# Shaping a nanobody against a Roseobacter phosphopantetheine-binding protein

The target was a small phosphopantetheine-binding protein from Roseobacter.

Target sequence: MNHAHPAERSSDHLVDTAVARVCASVGLAPVKSNDTSLADHGLPSLQMAHLVLTLEELIGAEFTEDELALAHWRSPARIKAMLAQRMPPAALSDPHEENDPKGF

Starting nanobody: EVQLVESGGGLVQPGGSLRLSCTTSTSISNMKLMGWYRQAPGKQRELVASILRGGRKMYADSMKGRFTISRDNARNTVFLEMNNLTTEDTAVYYCNAALRKSPYGFNQYWGQGTQVTVSS

Predicted complex (target, then binder):
Amino acid sequence: MNHAHPAERSSDHLVDTAVARVCASVGLAPVKSNDTSLADHGLPSLQMAHLVLTLEELIGAEFTEDELALAHWRSPARIKAMLAQRMPPAALSDPHEENDPKGF
Amino acid sequence: EVQLVESGGGLVQPGGSLRLSCTTSTSISNMKLMGWYRQAPGKQRELVASILRGGRKMYADSMKGRFTISRDNARNTVFLEMNNLTTEDTAVYYCNAALRKSPYGFNQYWGQGTQVTVSS
Repeated sequence: MNHAHPAERSSDHLVDTAVARVCASVGLAPVKSNDTSLADHGLPSLQMAHLVLTLEELIGAEFTEDELALAHWRSPARIKAMLAQRMPPAALSDPHEENDPKGF
Repeated sequence: EVQLVESGGGLVQPGGSLRLSCTTSTSISNMKLMGWYRQAPGKQRELVASILRGGRKMYADSMKGRFTISRDNARNTVFLEMNNLTTEDTAVYYCNAALRKSPYGFNQYWGQGTQVTVSS
């Protein structure tokens, strides 16, 4: 059976939230497409570190220096792809998972 | 109100090195990131390097390997070591800092800039 592309995960929603918050904080319109270059949208390198920090707070974990390479942060699609590599996909309706605080 | 003061810019020959400093007027304990940006004539301001709390570093691809960002929390200072400079590195270099303003945002603060000119 051909596995359909997972269109939405909990991590994808967190990326959208982070991008929306940073855009709103500087008066930019929301990003409408995952393939939008964030720089062309008006969120240039000035805001990339803020986007990183915002997403770290939402996911409860810090990115490694390899994950901070700017190529990962050029569009929502690239950020989502990077997160998919480090986070297990969330279940559709999540079963009970062990609770542990992130970052102690 | 945070004030940032850059120093260390100047004229240097191609292949040369400079060290920029950025000192804050207040404690940097609340700053989530500090960084260096540059703007050449006719170009947009662009990231050079950032340092996040915890010491993790973020570089523009073209700066990687030539520039090093570092931070001295006791002196409220961020440094940029620039090596193997070329004329394309000629720009005004700006220090930036971000503090948590609210659960949803950060305030950014900018210095006035320091000119770096790479010329024979």

The site on the target was mostly helical. It had a hydrophobic patch of L46, A49, V52, L53, L68 and L70, with H50 alongside and the acidic E56, E57, E62 and E65 nearby.

None of these nanobodies was made or assayed, so every structure and outcome here is a prediction. Each design was compared with the best one so far, called the reference, which at first was the starting nanobody. Residues are numbered sequentially along each chain, without an antibody numbering scheme.

## 1. L52E

In CDR2 of the binder, L52 rested against target L53. Swapping it for glutamate was predicted to be severely damaging. The model found no reliable binding arrangement, possibly because a negative charge had been placed between hydrophobic residues and target E56.

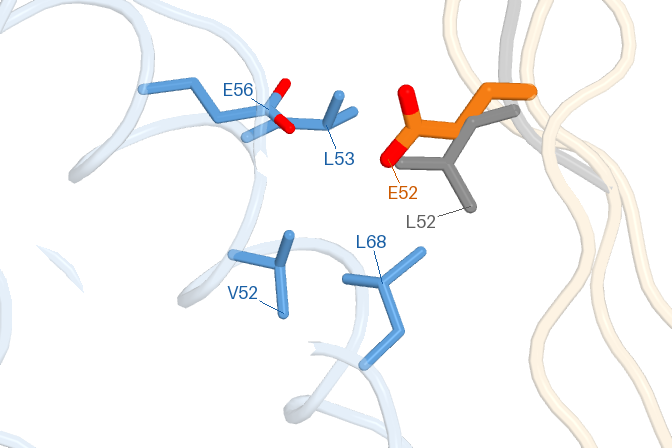
L52E laid onto the reference pose, with the old side chain gray, the new one orange, and target V52, L53, E56 and L68 blue. The close-ups each come from a single predicted structure, whose polar contacts are dashed; some don't hold up in repeat predictions, and the text doesn't count them.

## 2. R56Y

Binder R56, also in CDR2, formed salt bridges with target E56 and E62 and a hydrogen bond to the backbone of target F63. With tyrosine there, the nanobody was far less likely to bind, by the model, and could not be placed with confidence. Either the lost charge or the bulky ring might have been responsible.

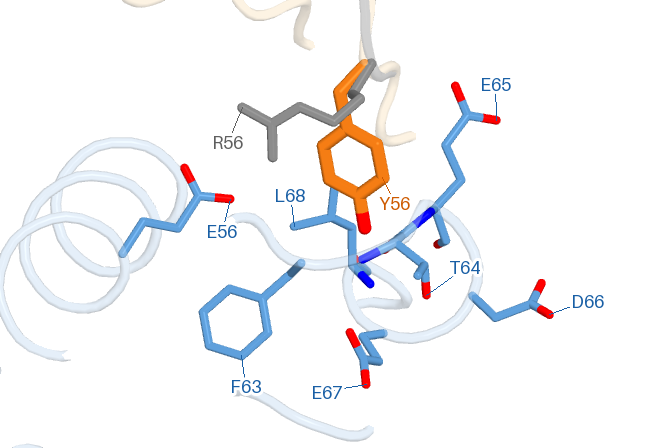
R56Y laid onto the reference pose, beside target E56 and F63 through L68.

## 3. L33V

The binder's CDR1 residue L33 touched target A49 and H50. Valine was predicted to be tolerated, and the reference stayed unchanged. The shorter side chain reached only A49, suggesting that its contact with H50 was dispensable.

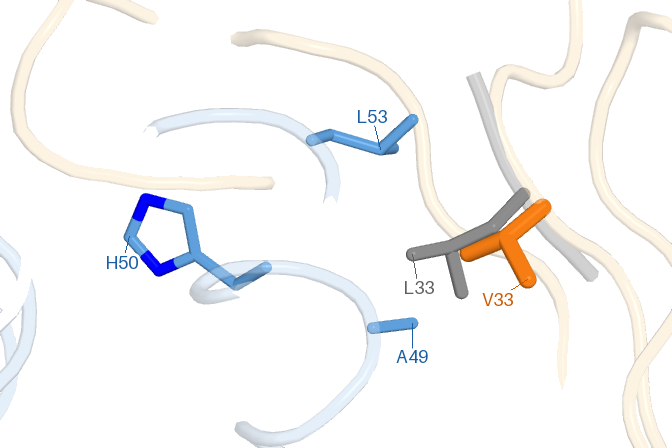
L33V near target A49, H50 and L53.

## 4. R100H

In CDR3, binder R100 made a salt bridge with target E57. Histidine was expected to leave affinity about the same and was not kept. It had no stable contact with the target, but binder F106 now touched E57, perhaps offsetting the loss.

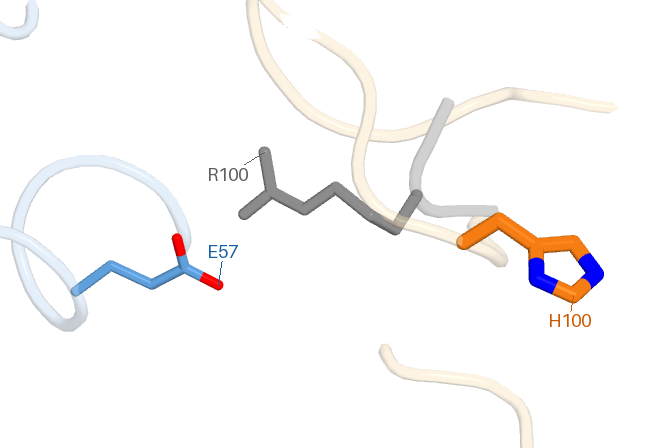
R100H beside target E57.

## 5. L33K

This design put lysine in place of binder L33, next to target A49 and H50. It was expected to be a much weaker binder, and no dependable pose emerged. Burying a charge against this largely nonpolar surface was a plausible cause.

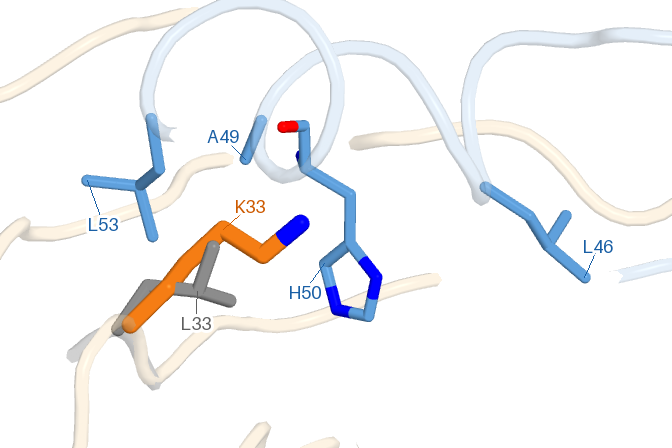
L33K laid onto the reference pose, with target L46, A49, H50 and L53.

## 6. K57R

Binder K57 in CDR2 held target E65 through a backbone hydrogen bond. The swap to arginine was predicted to be advantageous, and this design became the reference. R57 kept that bond while also lying against E65 and forming a salt bridge with it. Its broad guanidinium group probably reached the carboxylate more readily than the lysine amine had.

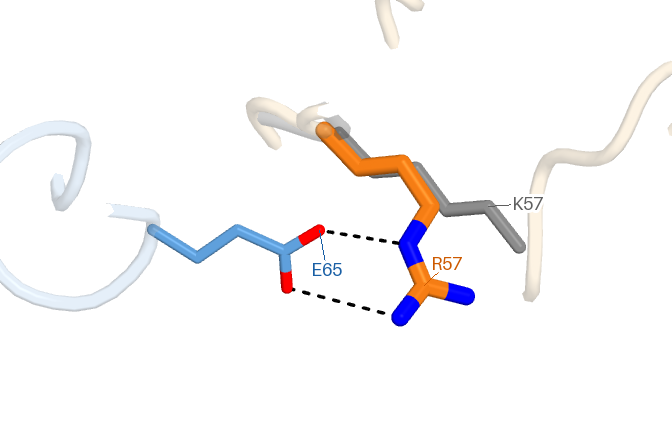
K57R beside target E65.

## 7. S50L

The binder's S50, in CDR2, only grazed target A49. Leucine was expected to reduce affinity, so serine stayed. Although the leucine settled against A49, binder L52, R56 and M58 lost contacts with target L53, E65 and A49, respectively, while M58 gained one with target W73. The extra bulk seemed to displace its neighbours.

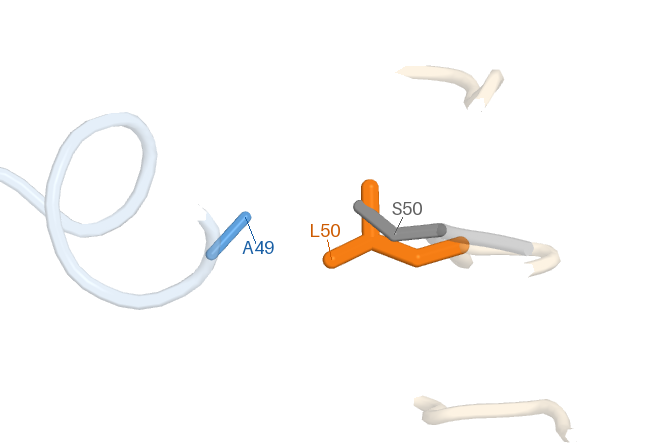
S50L beside target A49.

## 8. R57Y

Tyrosine next replaced binder R57, which gripped target E65 with both backbone and side chain. By the model, this design was less likely to bind, and arginine was retained. The ring still touched E65, but the salt bridge and hydrogen bond disappeared, along with some neighbouring contacts. Packing alone was apparently no substitute for those polar interactions.

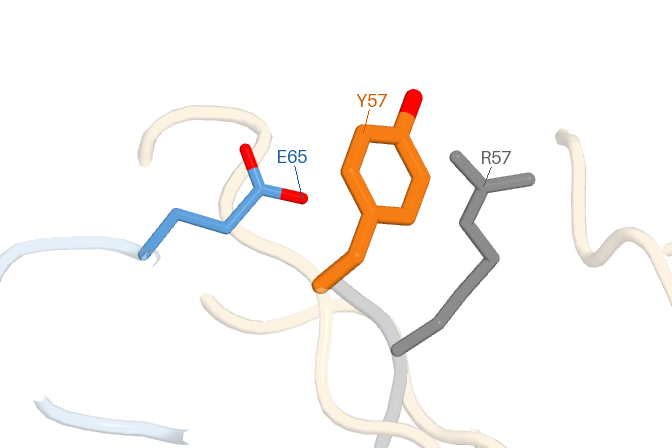
R57Y next to target E65.

## 9. L52F

In the reference, binder L52 lay against target L53 and L68. Phenylalanine was expected to enhance affinity greatly, and it joined K57R in a new reference. The ring met target A49, V52 and L68, while binder K32, L33 and Q108 gained contacts with target L53, H50 and L46, respectively. A larger, flat hydrophobe probably filled the space better and helped seat the other loops.

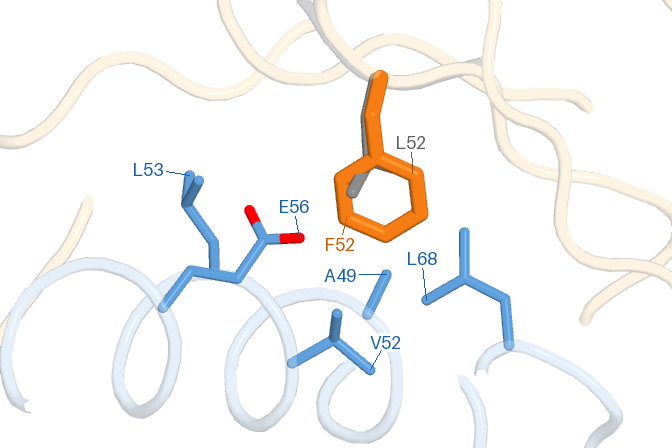
L52F among target A49, V52, L53, E56 and L68.

## 10. Q108D

Binder Q108 in CDR3 leaned on target L46 and H50. The aspartate design was expected to be a stronger binder and took over as the reference. D108 stayed against L46 and formed a hydrogen bond to H50. A short carboxylate suits a histidine partner, which may have outweighed the packing lost between binder L47 and target S45, and between binder F52 and target A49.

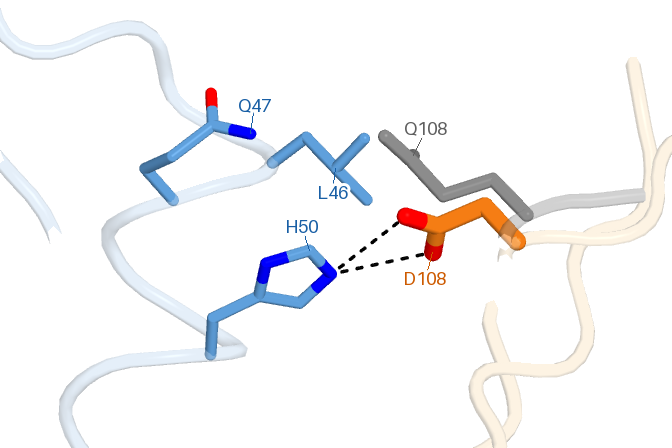
Q108D with target L46, Q47 and H50.

## 11. F106W

The ring of binder F106, in CDR3, covered target H50 and L53. Enlarging it to tryptophan was predicted to be damaging, and the swap was dropped. W106 kept both contacts, reached target E57 and hydrogen-bonded to target T54, while binder K32 gained a salt bridge to E57. However, binder R100 lost its own bond to T54, and binder L33 left H50. The new interactions may have displaced better ones.

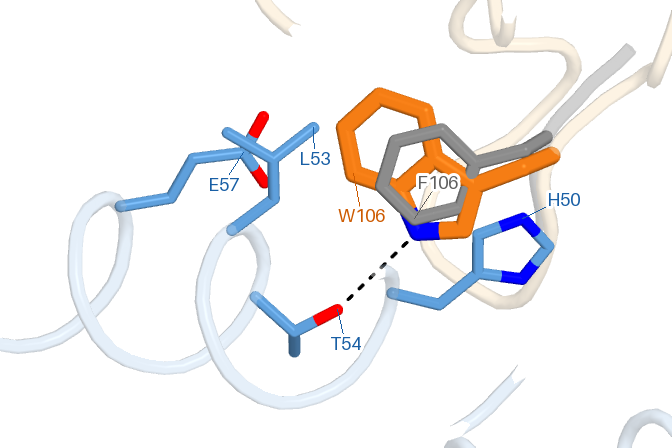
F106W with target H50, L53, T54 and E57.

## 12. R56A

Binder R56 still engaged target E56, E62 and the F63 backbone. Trimming it to alanine was predicted to be tolerated, though without a gain that would change the reference. Alanine merely brushed target F63, T64, E65 and L68. The salt bridges thus appeared to add little on balance, which pointed to bulk as the problem in R56Y, although the two swaps were made in different references.

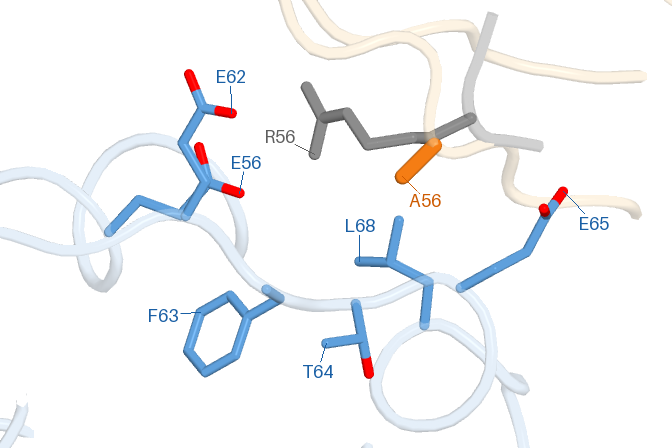
R56A near target E56, E62, F63, T64, E65 and L68.

## 13. F52W

Binder F52 sat against target V52 and L68. With tryptophan instead, the nanobody was less likely to bind, by the model, so phenylalanine remained. W52 kept both partners and added a hydrogen bond to target E56, but binder R53 lost its salt bridge to target E62, and binder L33 lost touch with target H50. The indole was probably too large to fit without disturbing them.

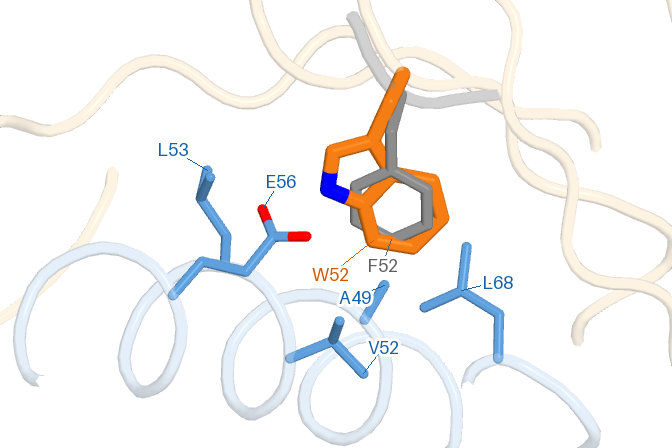
F52W among target A49, V52, L53, E56 and L68.

## 14. L33Q

By now binder L33 touched target A49, H50 and L53. Glutamine left predicted affinity essentially unchanged and was not carried forward. It retained A49 and L53, with some reshuffling of contacts at binder K32 and M58. Taken with valine and lysine, this suggested that the position accepted neutral side chains, even a polar one, more easily than a positive charge.

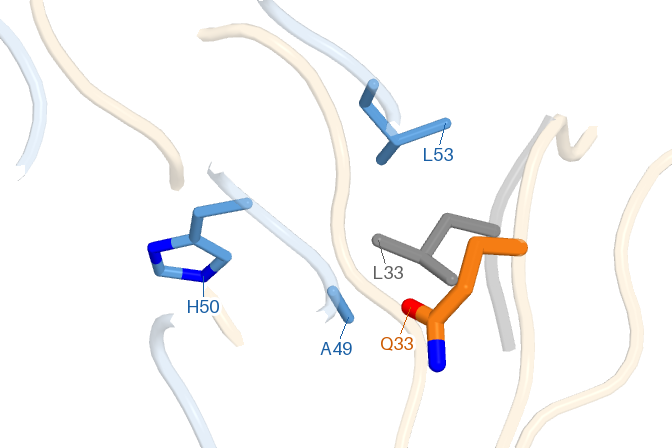
L33Q near target A49, H50 and L53.

## 15. F52V

Valine replaced binder F52, removing the ring that lay on target V52 and L68. The swap was expected to reduce affinity sharply and was discarded. Valine only skimmed target L53, E56 and L68. It was presumably too short to fill the space, however hydrophobic it was.

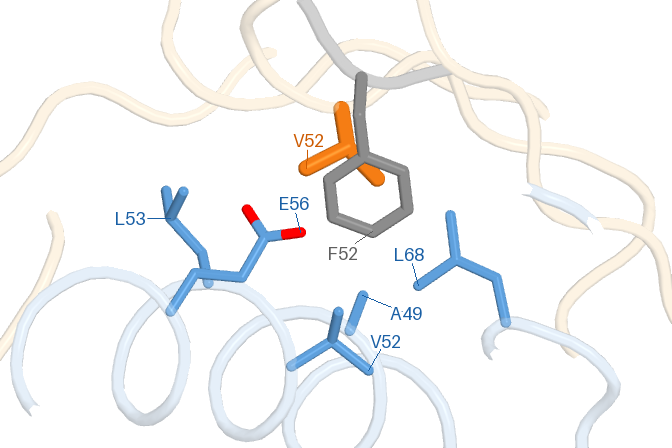
F52V with target A49, V52, L53, E56 and L68.

## 16. F106S

Binder F106, resting on target H50 and L53, was swapped for serine. This design was expected to be a weaker binder, and the reference stood. Serine made no lasting contact, the nanobody shifted on the target, and binder R100 lost its links to target T54 and E57. The phenyl ring had probably helped hold CDR3 in place.

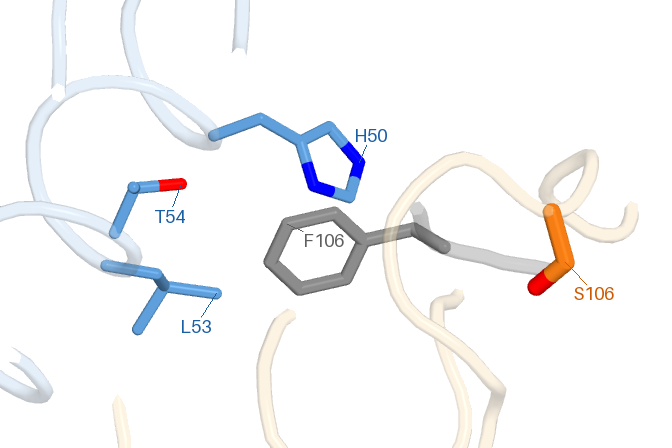
F106S near target H50, L53 and T54.

## What the target wanted from a binder

The best design carried L52F/K57R/Q108D. Its interface was modelled with confidence, and it was expected to be a much stronger binder than the starting nanobody.

Final nanobody: EVQLVESGGGLVQPGGSLRLSCTTSTSISNMKLMGWYRQAPGKQRELVASIFRGGRRMYADSMKGRFTISRDNARNTVFLEMNNLTTEDTAVYYCNAALRKSPYGFNDYWGQGTQVTVSS

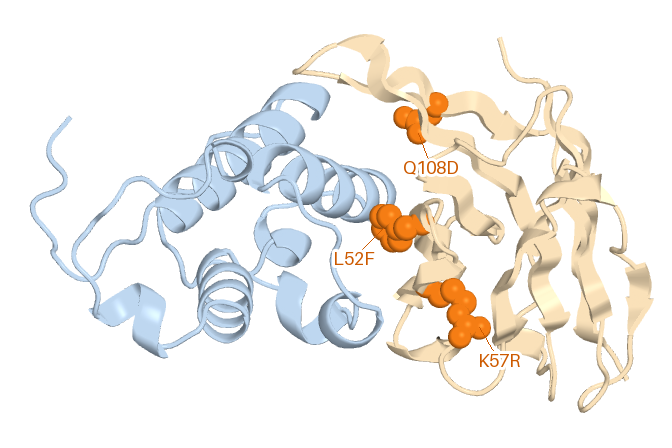
The whole final complex, with the target pale blue, the binder pale orange and the L52F/K57R/Q108D side chains as orange spheres.

The predictions favored hydrophobic side chains of closely matched size. Binder position 52 did best with phenylalanine against target V52 and L68, ahead of the smaller leucine and valine and the larger tryptophan. Position 106 likewise preferred phenylalanine, on target H50 and L53. Around these rings, the model favored arginine at binder position 57 for target E65, and aspartate at 108 for target H50.

Binder position 33 accepted leucine, valine or glutamine, and the arginines at 56 and 100 could each be replaced without predicted cost. Binder Y37 and W110 touched target L46, and binder M58 touched target A49, L68 and L70, but these positions were never varied.

The predictions argued against a negative charge at binder position 52, a positive one at 33, added bulk at 50, tyrosine at 56 or 57, and serine at 106. They also gave no advantage to larger side chains that gained a hydrogen bond while their neighbours lost contacts.